Side-chain replacements in a nanobody designed against an Nmd3 N-terminal domain

The target was the Nmd3 N-terminal domain-containing protein of a Candidatus Woesearchaeota archaeon, possibly one domain of it: MTLYANDQYFEAKLQLRPNNKEVLDFVYAQIENRNDCLIAKEEKLKTGIDLYLTSQKFTQILGRRLKKKFGGIMILSRSLYGVNRMTSKKVYRVTVLFRLEKKDI

The starting nanobody, numbered sequentially along the chain, was: QVQLVESGGGLVQAGGSLRLSCTASGRTFNIAQGAWFRQAPGKEREFLATVRFLFGRTYYMDSVKGRFTISRDKGKNTVYLQMDSLKPEDTAVYYCTATFLGDLEEKYWGQGTQVTVSS

All structures and outcomes below were computed rather than measured, and real binding may differ.

The first trial made the replacement Y59D in CDR2 of the starting nanobody, which served as the reference. The model could not place that design reliably on the target, so Y59 had no known partners. The variant was a poorer predicted binder. Its position was equally uncertain, leaving no contacts to explain the result.

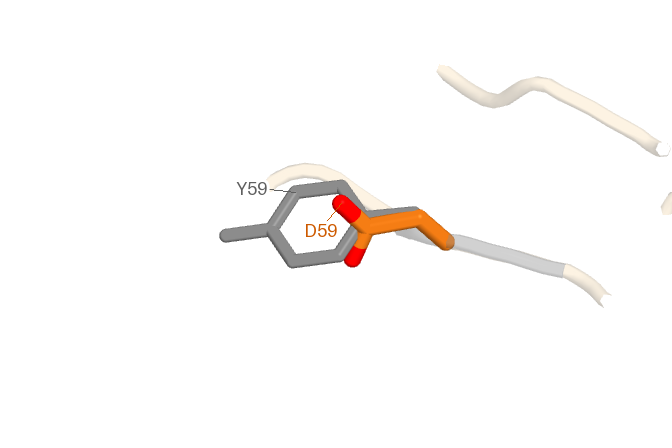
Y59D, with the old binder overlaid on the new pose, the old side chain gray and the new one orange; target residues, blue in these close-ups, are too distant to appear. Dashes in these pictures mark polar contacts in a single prediction; the discussion ignores those that don't recur across predictions.

The second trial combined T50I+F100M+L101Y, in CDR2 and CDR3, again at positions without established contacts. This variant was less likely to bind, by the model. It found no dependable placement, and the replacements could not be judged separately.

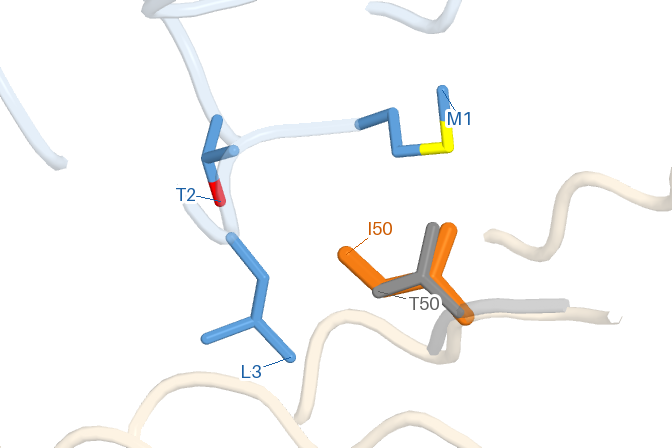
T50I near target M1, T2 and L3, with the old binder overlaid on the new pose.

The third trial, Y59F, removed only the hydroxyl of the binder's tyrosine, whose surroundings were still undefined. The result was a poorer predicted binder. With neither design settled on the target, no structural reason could be given.

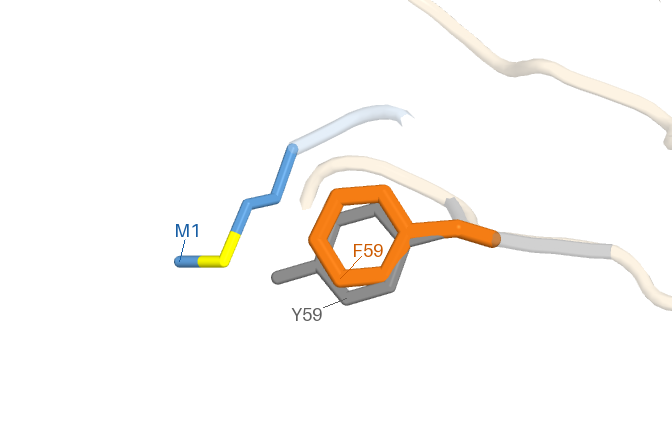
Y59F near target M1, with the old binder overlaid on the new pose.

The fourth trial introduced Q33R in CDR1, where the glutamine had no identifiable partner. The replacement was predicted to stabilize the complex, and the variant became the reference. The nanobody now had a defined position, with R33 hydrogen bonded to the backbone of target I39. Arginine is longer than glutamine and positively charged, so it probably suited a site offering a backbone acceptor near the target's acidic E32 and E42.

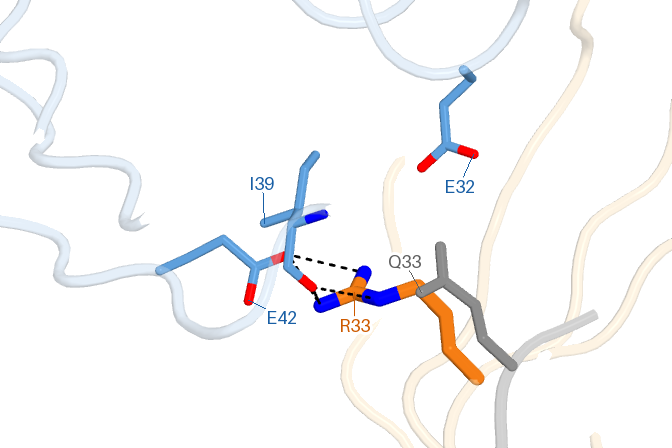
Q33R with target E32, I39 and E42.

In the fifth trial, R33P replaced the arginine that bonded to the target's I39 backbone. The variant was far less likely to bind, by the model, and could no longer be placed with confidence. Proline cannot donate a hydrogen bond and also restricts the backbone, and either property may have contributed.

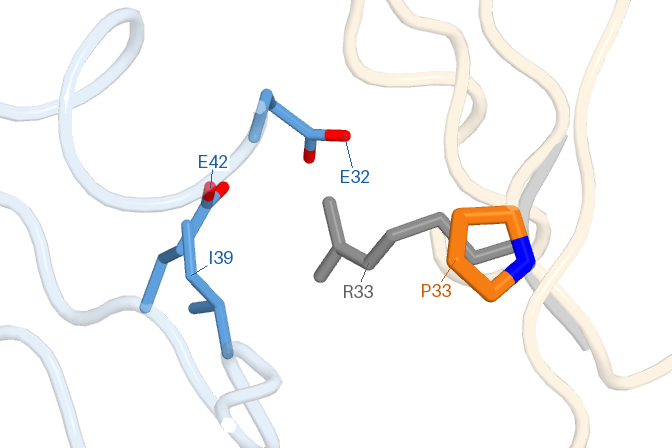
R33P with target E32, I39 and E42.

The sixth trial applied Y59F to the reference carrying R33. Here the binder's Y59 lay against L24, D25 and Y28 of a target helix, hydrogen bonding to K21 and to both the side chain and backbone of D25. The replacement was predicted to destabilize the complex greatly, and no reliable pose remained. Since phenylalanine retains the ring, the site appeared to need the hydroxyl's hydrogen bonding as well as aromatic packing.

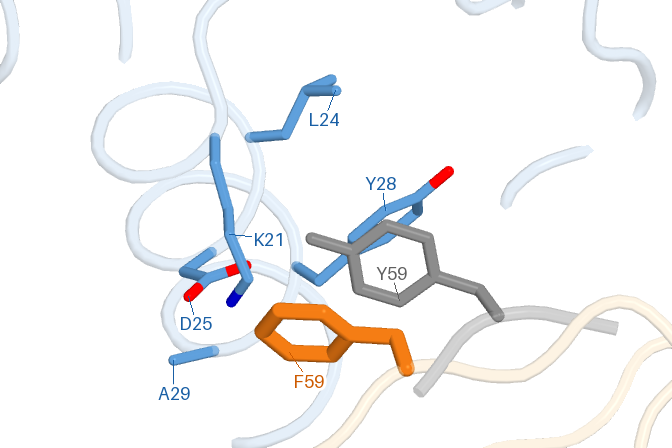
Y59F with target K21, L24, D25, Y28 and A29.

The seventh trial made R52N in CDR2, where the arginine formed a salt bridge with target E42 and a hydrogen bond to the backbone of target A40. The variant was a better predicted binder and became the reference. N52 only grazed target A40, K41 and E42, but the binder's R57 now rested against target E42 and K44, and its R33 paired with E42. The smaller, neutral residue may have relieved crowding and repulsion among the binder's arginines, outweighing the bonds it gave up.

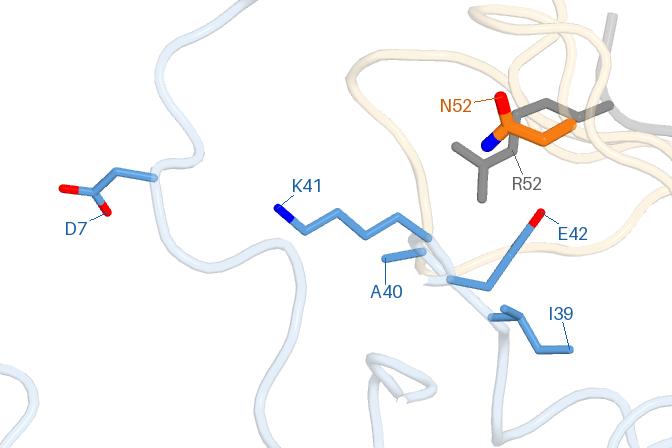
R52N with target D7, I39, A40, K41 and E42.

The eighth trial combined R33Q+L101V+L104E. The binder's R33 engaged target I39 and E42, while in CDR3 L101 brushed target L3 and L104 lay against target Y9 and A40. Together the replacements made a much poorer predicted binder, with no trustworthy placement. Reversing the earlier gain at position 33 was a plausible cause, as was putting a charge in a nonpolar contact at 104, but their effects were not separated.

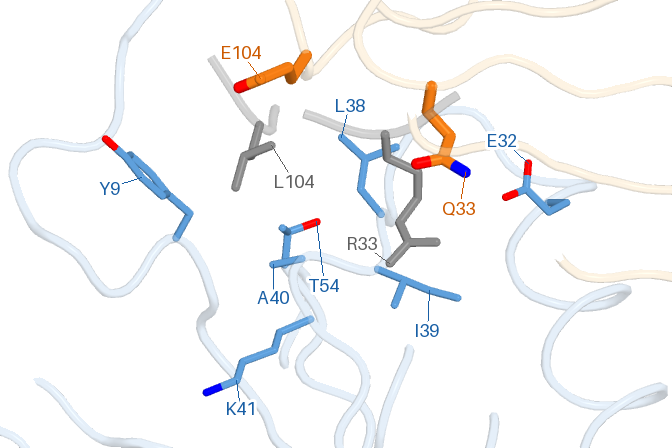
L104E and R33Q with target Y9, E32, L38, I39 and A40.

The ninth trial changed CDR2 through N52D+T58A+Y59N. N52 lightly touched target A40 to E42, T58 lightly touched target K44, and Y59 held the helix from K21 to Y28. The set was predicted to destabilize the complex severely, and the pose became uncertain. Loss of the tyrosine may have sufficed, given the sixth trial, although D52 could also have repelled target E42.

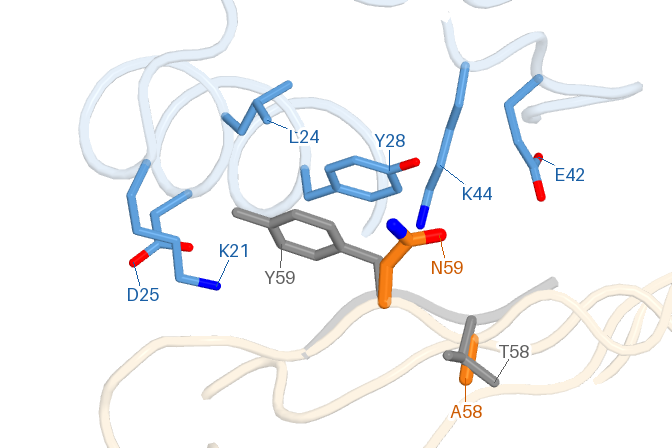
Y59N and T58A, overlaid on the earlier design's pose, with target K21, D25, Y28 and K44.

The tenth trial introduced T58L+L104F+K107R. In the reference, T58 skimmed target K44 and L104 contacted target Y9 and A40. K107, in CDR3, formed a salt bridge with target E32, hydrogen bonded to the backbones of target E32 and R34, and lay along target L38.

By the model, the variant was much less likely to bind. The nanobody shifted, leaving L58 without a steady partner and F104 against target Y4. R107 kept the bonds to E32 but lost those to R34 and touched target N35 instead of L38. The binder's T50 and F55 gained contacts with target E32 and A40, respectively, but R33 lost its salt bridge and its packing on I39, and R57 left K44. The bulkier side chains may have displaced the binder, though no single one could be blamed.

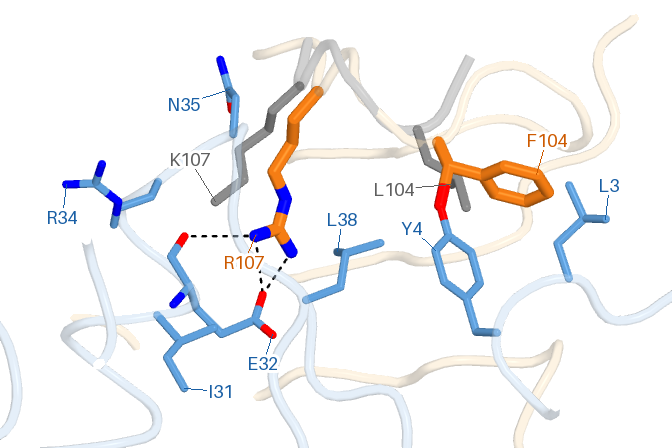
K107R and L104F near target Y4, E32, R34, N35 and L38, with the old binder overlaid on the new pose.

The eleventh trial tested L104I, exchanging the leucine against target Y9 and A40 for its isomer. The variant was about as likely to bind, by the model, and was not kept. I104 retained Y9 but lost A40, suggesting that a similarly sized aliphatic group against the tyrosine was sufficient.

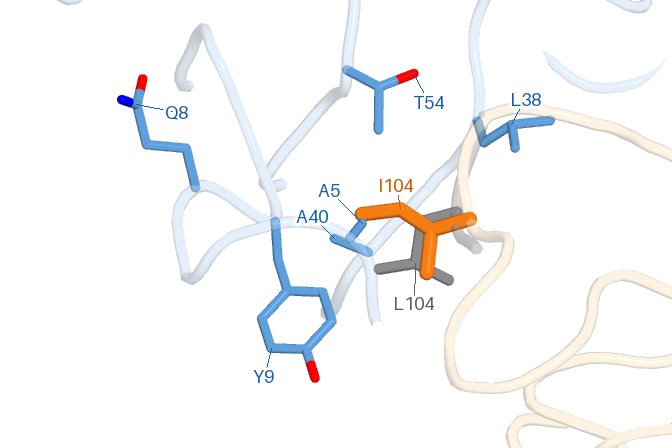
L104I with target Q8, Y9, L38 and A40.

The twelfth trial combined R57I+T99V+E105Y. R57 lay against E42 and K44 on a target strand, while in CDR3 T99 rested on target L38 and E105 grazed target N35 and L38. The combination was predicted to stabilize the complex and became the reference. I57 and V99 kept their predecessors' partners, and Y105 made only light contact with target Q8, Y9 and L38. Isoleucine removed a positive charge beside K44 and valine offered L38 a less polar surface, but the gain could be assigned only to the set.

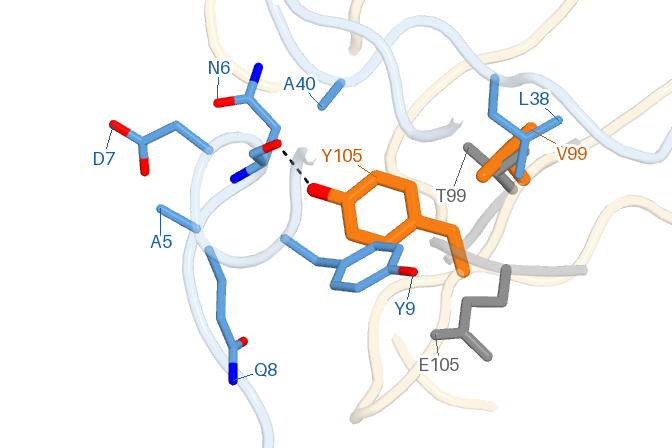
E105Y and T99V with target Q8, Y9, L38 and A40.

In the thirteenth trial, K107Q replaced the lysine that paired with target E32, bonded to the E32 and R34 backbones and lay along L38. The variant was a far poorer predicted binder, and the model could not settle its position. Glutamine is shorter and neutral, so it probably could not reproduce the attraction of lysine's amino group to a carboxylate and neighboring carbonyls.

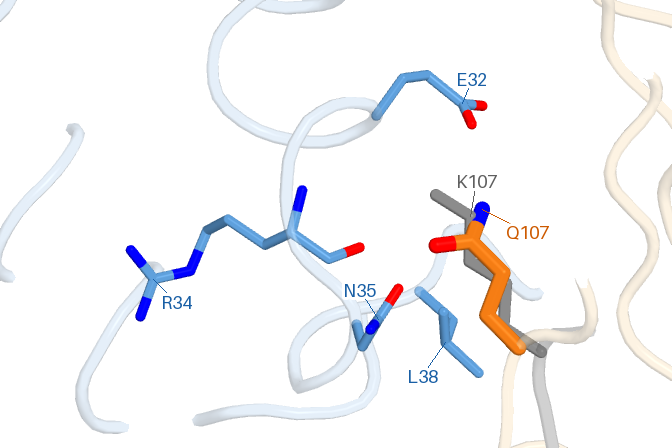
K107Q, overlaid on the earlier design's pose, with target E32, R34, N35 and L38.

The fourteenth trial made F29L in CDR1, at a residue with no persistent target contact. Predicted binding was essentially unchanged, and the reference was retained. L29 also stayed clear of the target, consistent with a position outside the interface.

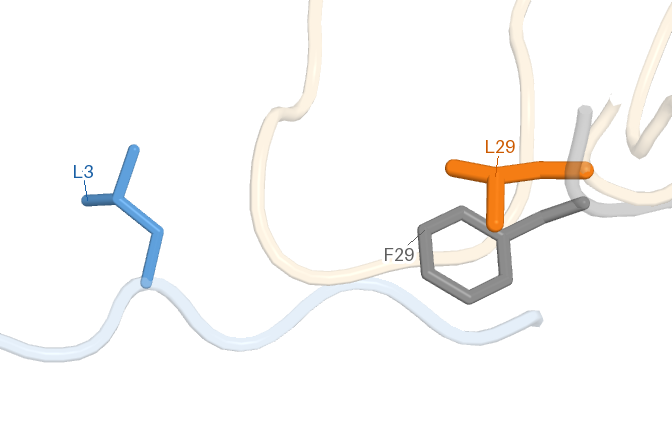
F29L with target L3.

The fifteenth trial introduced L54I+G56D+G102N. The CDR2 residues L54 and G56 had no regular partners, and G102 in CDR3 just reached target L3. The variant was neither a better nor a poorer predicted binder and was set aside. I54 now lay against L3, while D56 and N102 made no lasting contact. The binder's N52 gained a hydrogen bond to target E42, and its Y105 gained one to the target's Y9 backbone, so additional contacts did not necessarily improve the prediction.

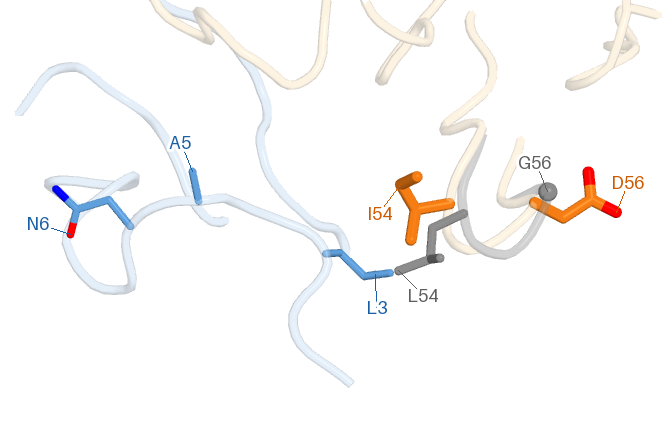
L54I and G56D with target L3, A5 and N6.

The sixteenth trial combined F29L+I57G+G102N. F29 stood apart from the target and G102 brushed target L3, whereas I57 covered target E42 and K44. The variant was less likely to bind, by the model, and none of the new residues held a target contact. F29L had been neutral alone and G102N had appeared in a neutral set, making the lost packing at 57 the likeliest cause, though it was not tested alone.

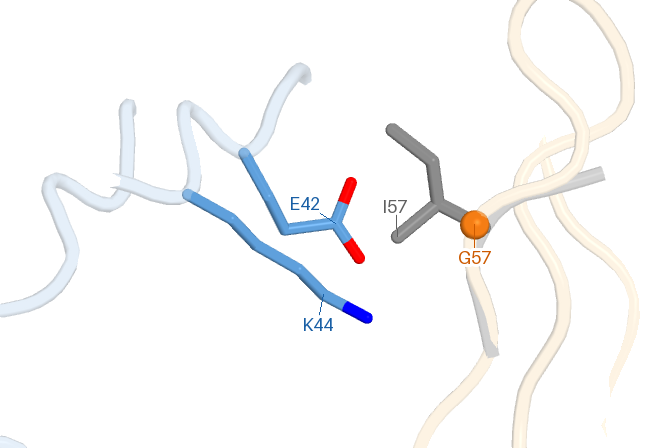
I57G with target E42 and K44.

The seventeenth trial, Y105I, replaced the tyrosine in light contact with target Q8, Y9 and L38. It left the predicted stability of the complex about the same and was not adopted. I105 merely skimmed target N35 and L38, suggesting that the aromatic ring contributed little.

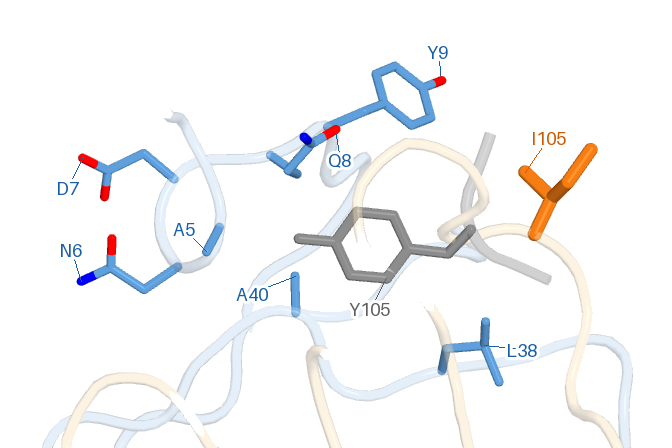
Y105I with target Q8, Y9, L38 and A40.

The eighteenth trial made F29L+V99T+Y105S. F29 had no target partner, V99 rested on target L38, and Y105 grazed target Q8, Y9 and L38. The variant was a comparable predicted binder, so the reference stood. L29 remained free, T99 kept L38, and S105 lightly touched target N35 and L38. Neither valine at 99 nor tyrosine at 105 therefore seemed essential to the gain in the twelfth trial.

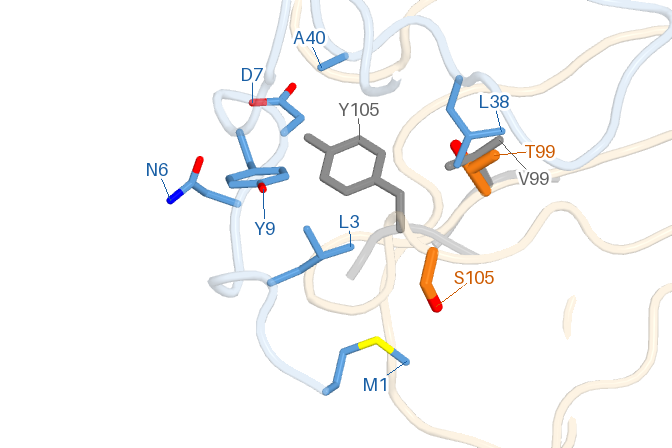
Y105S and V99T with target Y9, L38 and A40.

The nineteenth trial combined F29L+Y59I+Y105S. F29 was away from the target, Y105 was at the margin of the interface, and Y59 bonded to target K21 and D25 while lying against the helix. These replacements were predicted to destabilize the complex greatly. The nanobody adopted a different pose, with I59 against target Y28 and I39 and without the tyrosine's hydrogen bonds. L29 remained free and S105 just reached target N35. Both had been tolerated in the preceding trial, which pointed to Y59I as the cause.

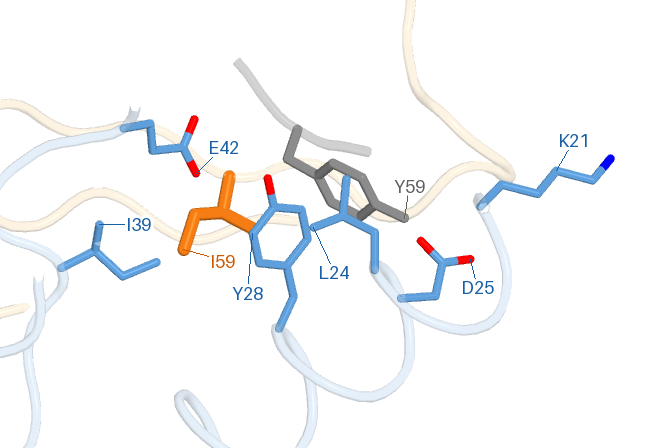
Y59I with target K21, L24, D25, Y28 and I39.

The best design was thus the reference from the twelfth trial, carrying Q33R+R52N+R57I+T99V+E105Y. It was a far better predicted binder than the starting nanobody, and its interface was modelled with confidence.

Its sequence was: QVQLVESGGGLVQAGGSLRLSCTASGRTFNIARGAWFRQAPGKEREFLATVNFLFGITYYMDSVKGRFTISRDKGKNTVYLQMDSLKPEDTAVYYCTAVFLGDLYEKYWGQGTQVTVSS

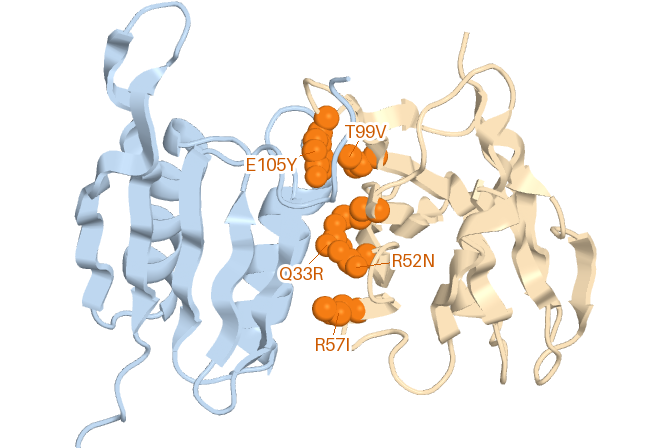
The whole final complex, with the target pale blue, the binder pale orange and side chains that differ from the start shown as orange spheres.

The predictions favored a binder anchored at positions 33, 59 and 107. Arginine at 33 reached the target's I39 backbone and E42. Tyrosine at 59 supplied both a ring for the helix face at L24 and Y28 and a hydroxyl for the polar site at K21 and D25. Lysine at 107 met target E32 and the nearby backbone, and arginine was not shown to be an adequate substitute.

Around these anchors, the predictions favored a small neutral residue at 52, a side chain able to cover target E42 and K44 at 57, valine or threonine at 99 against target L38, and leucine or isoleucine at 104 against target Y9. The binder's F37, F47, T50 and residues 60 to 62 also met the helix, and W109 bonded to target N35, although none was varied alone. Positions 29 and 105 tolerated change. The changes to avoid, by the model, were removing the charge at 33 or 107, losing the tyrosine or even its hydroxyl at 59, and probably restoring arginine at 52 or stripping the side chain from 57.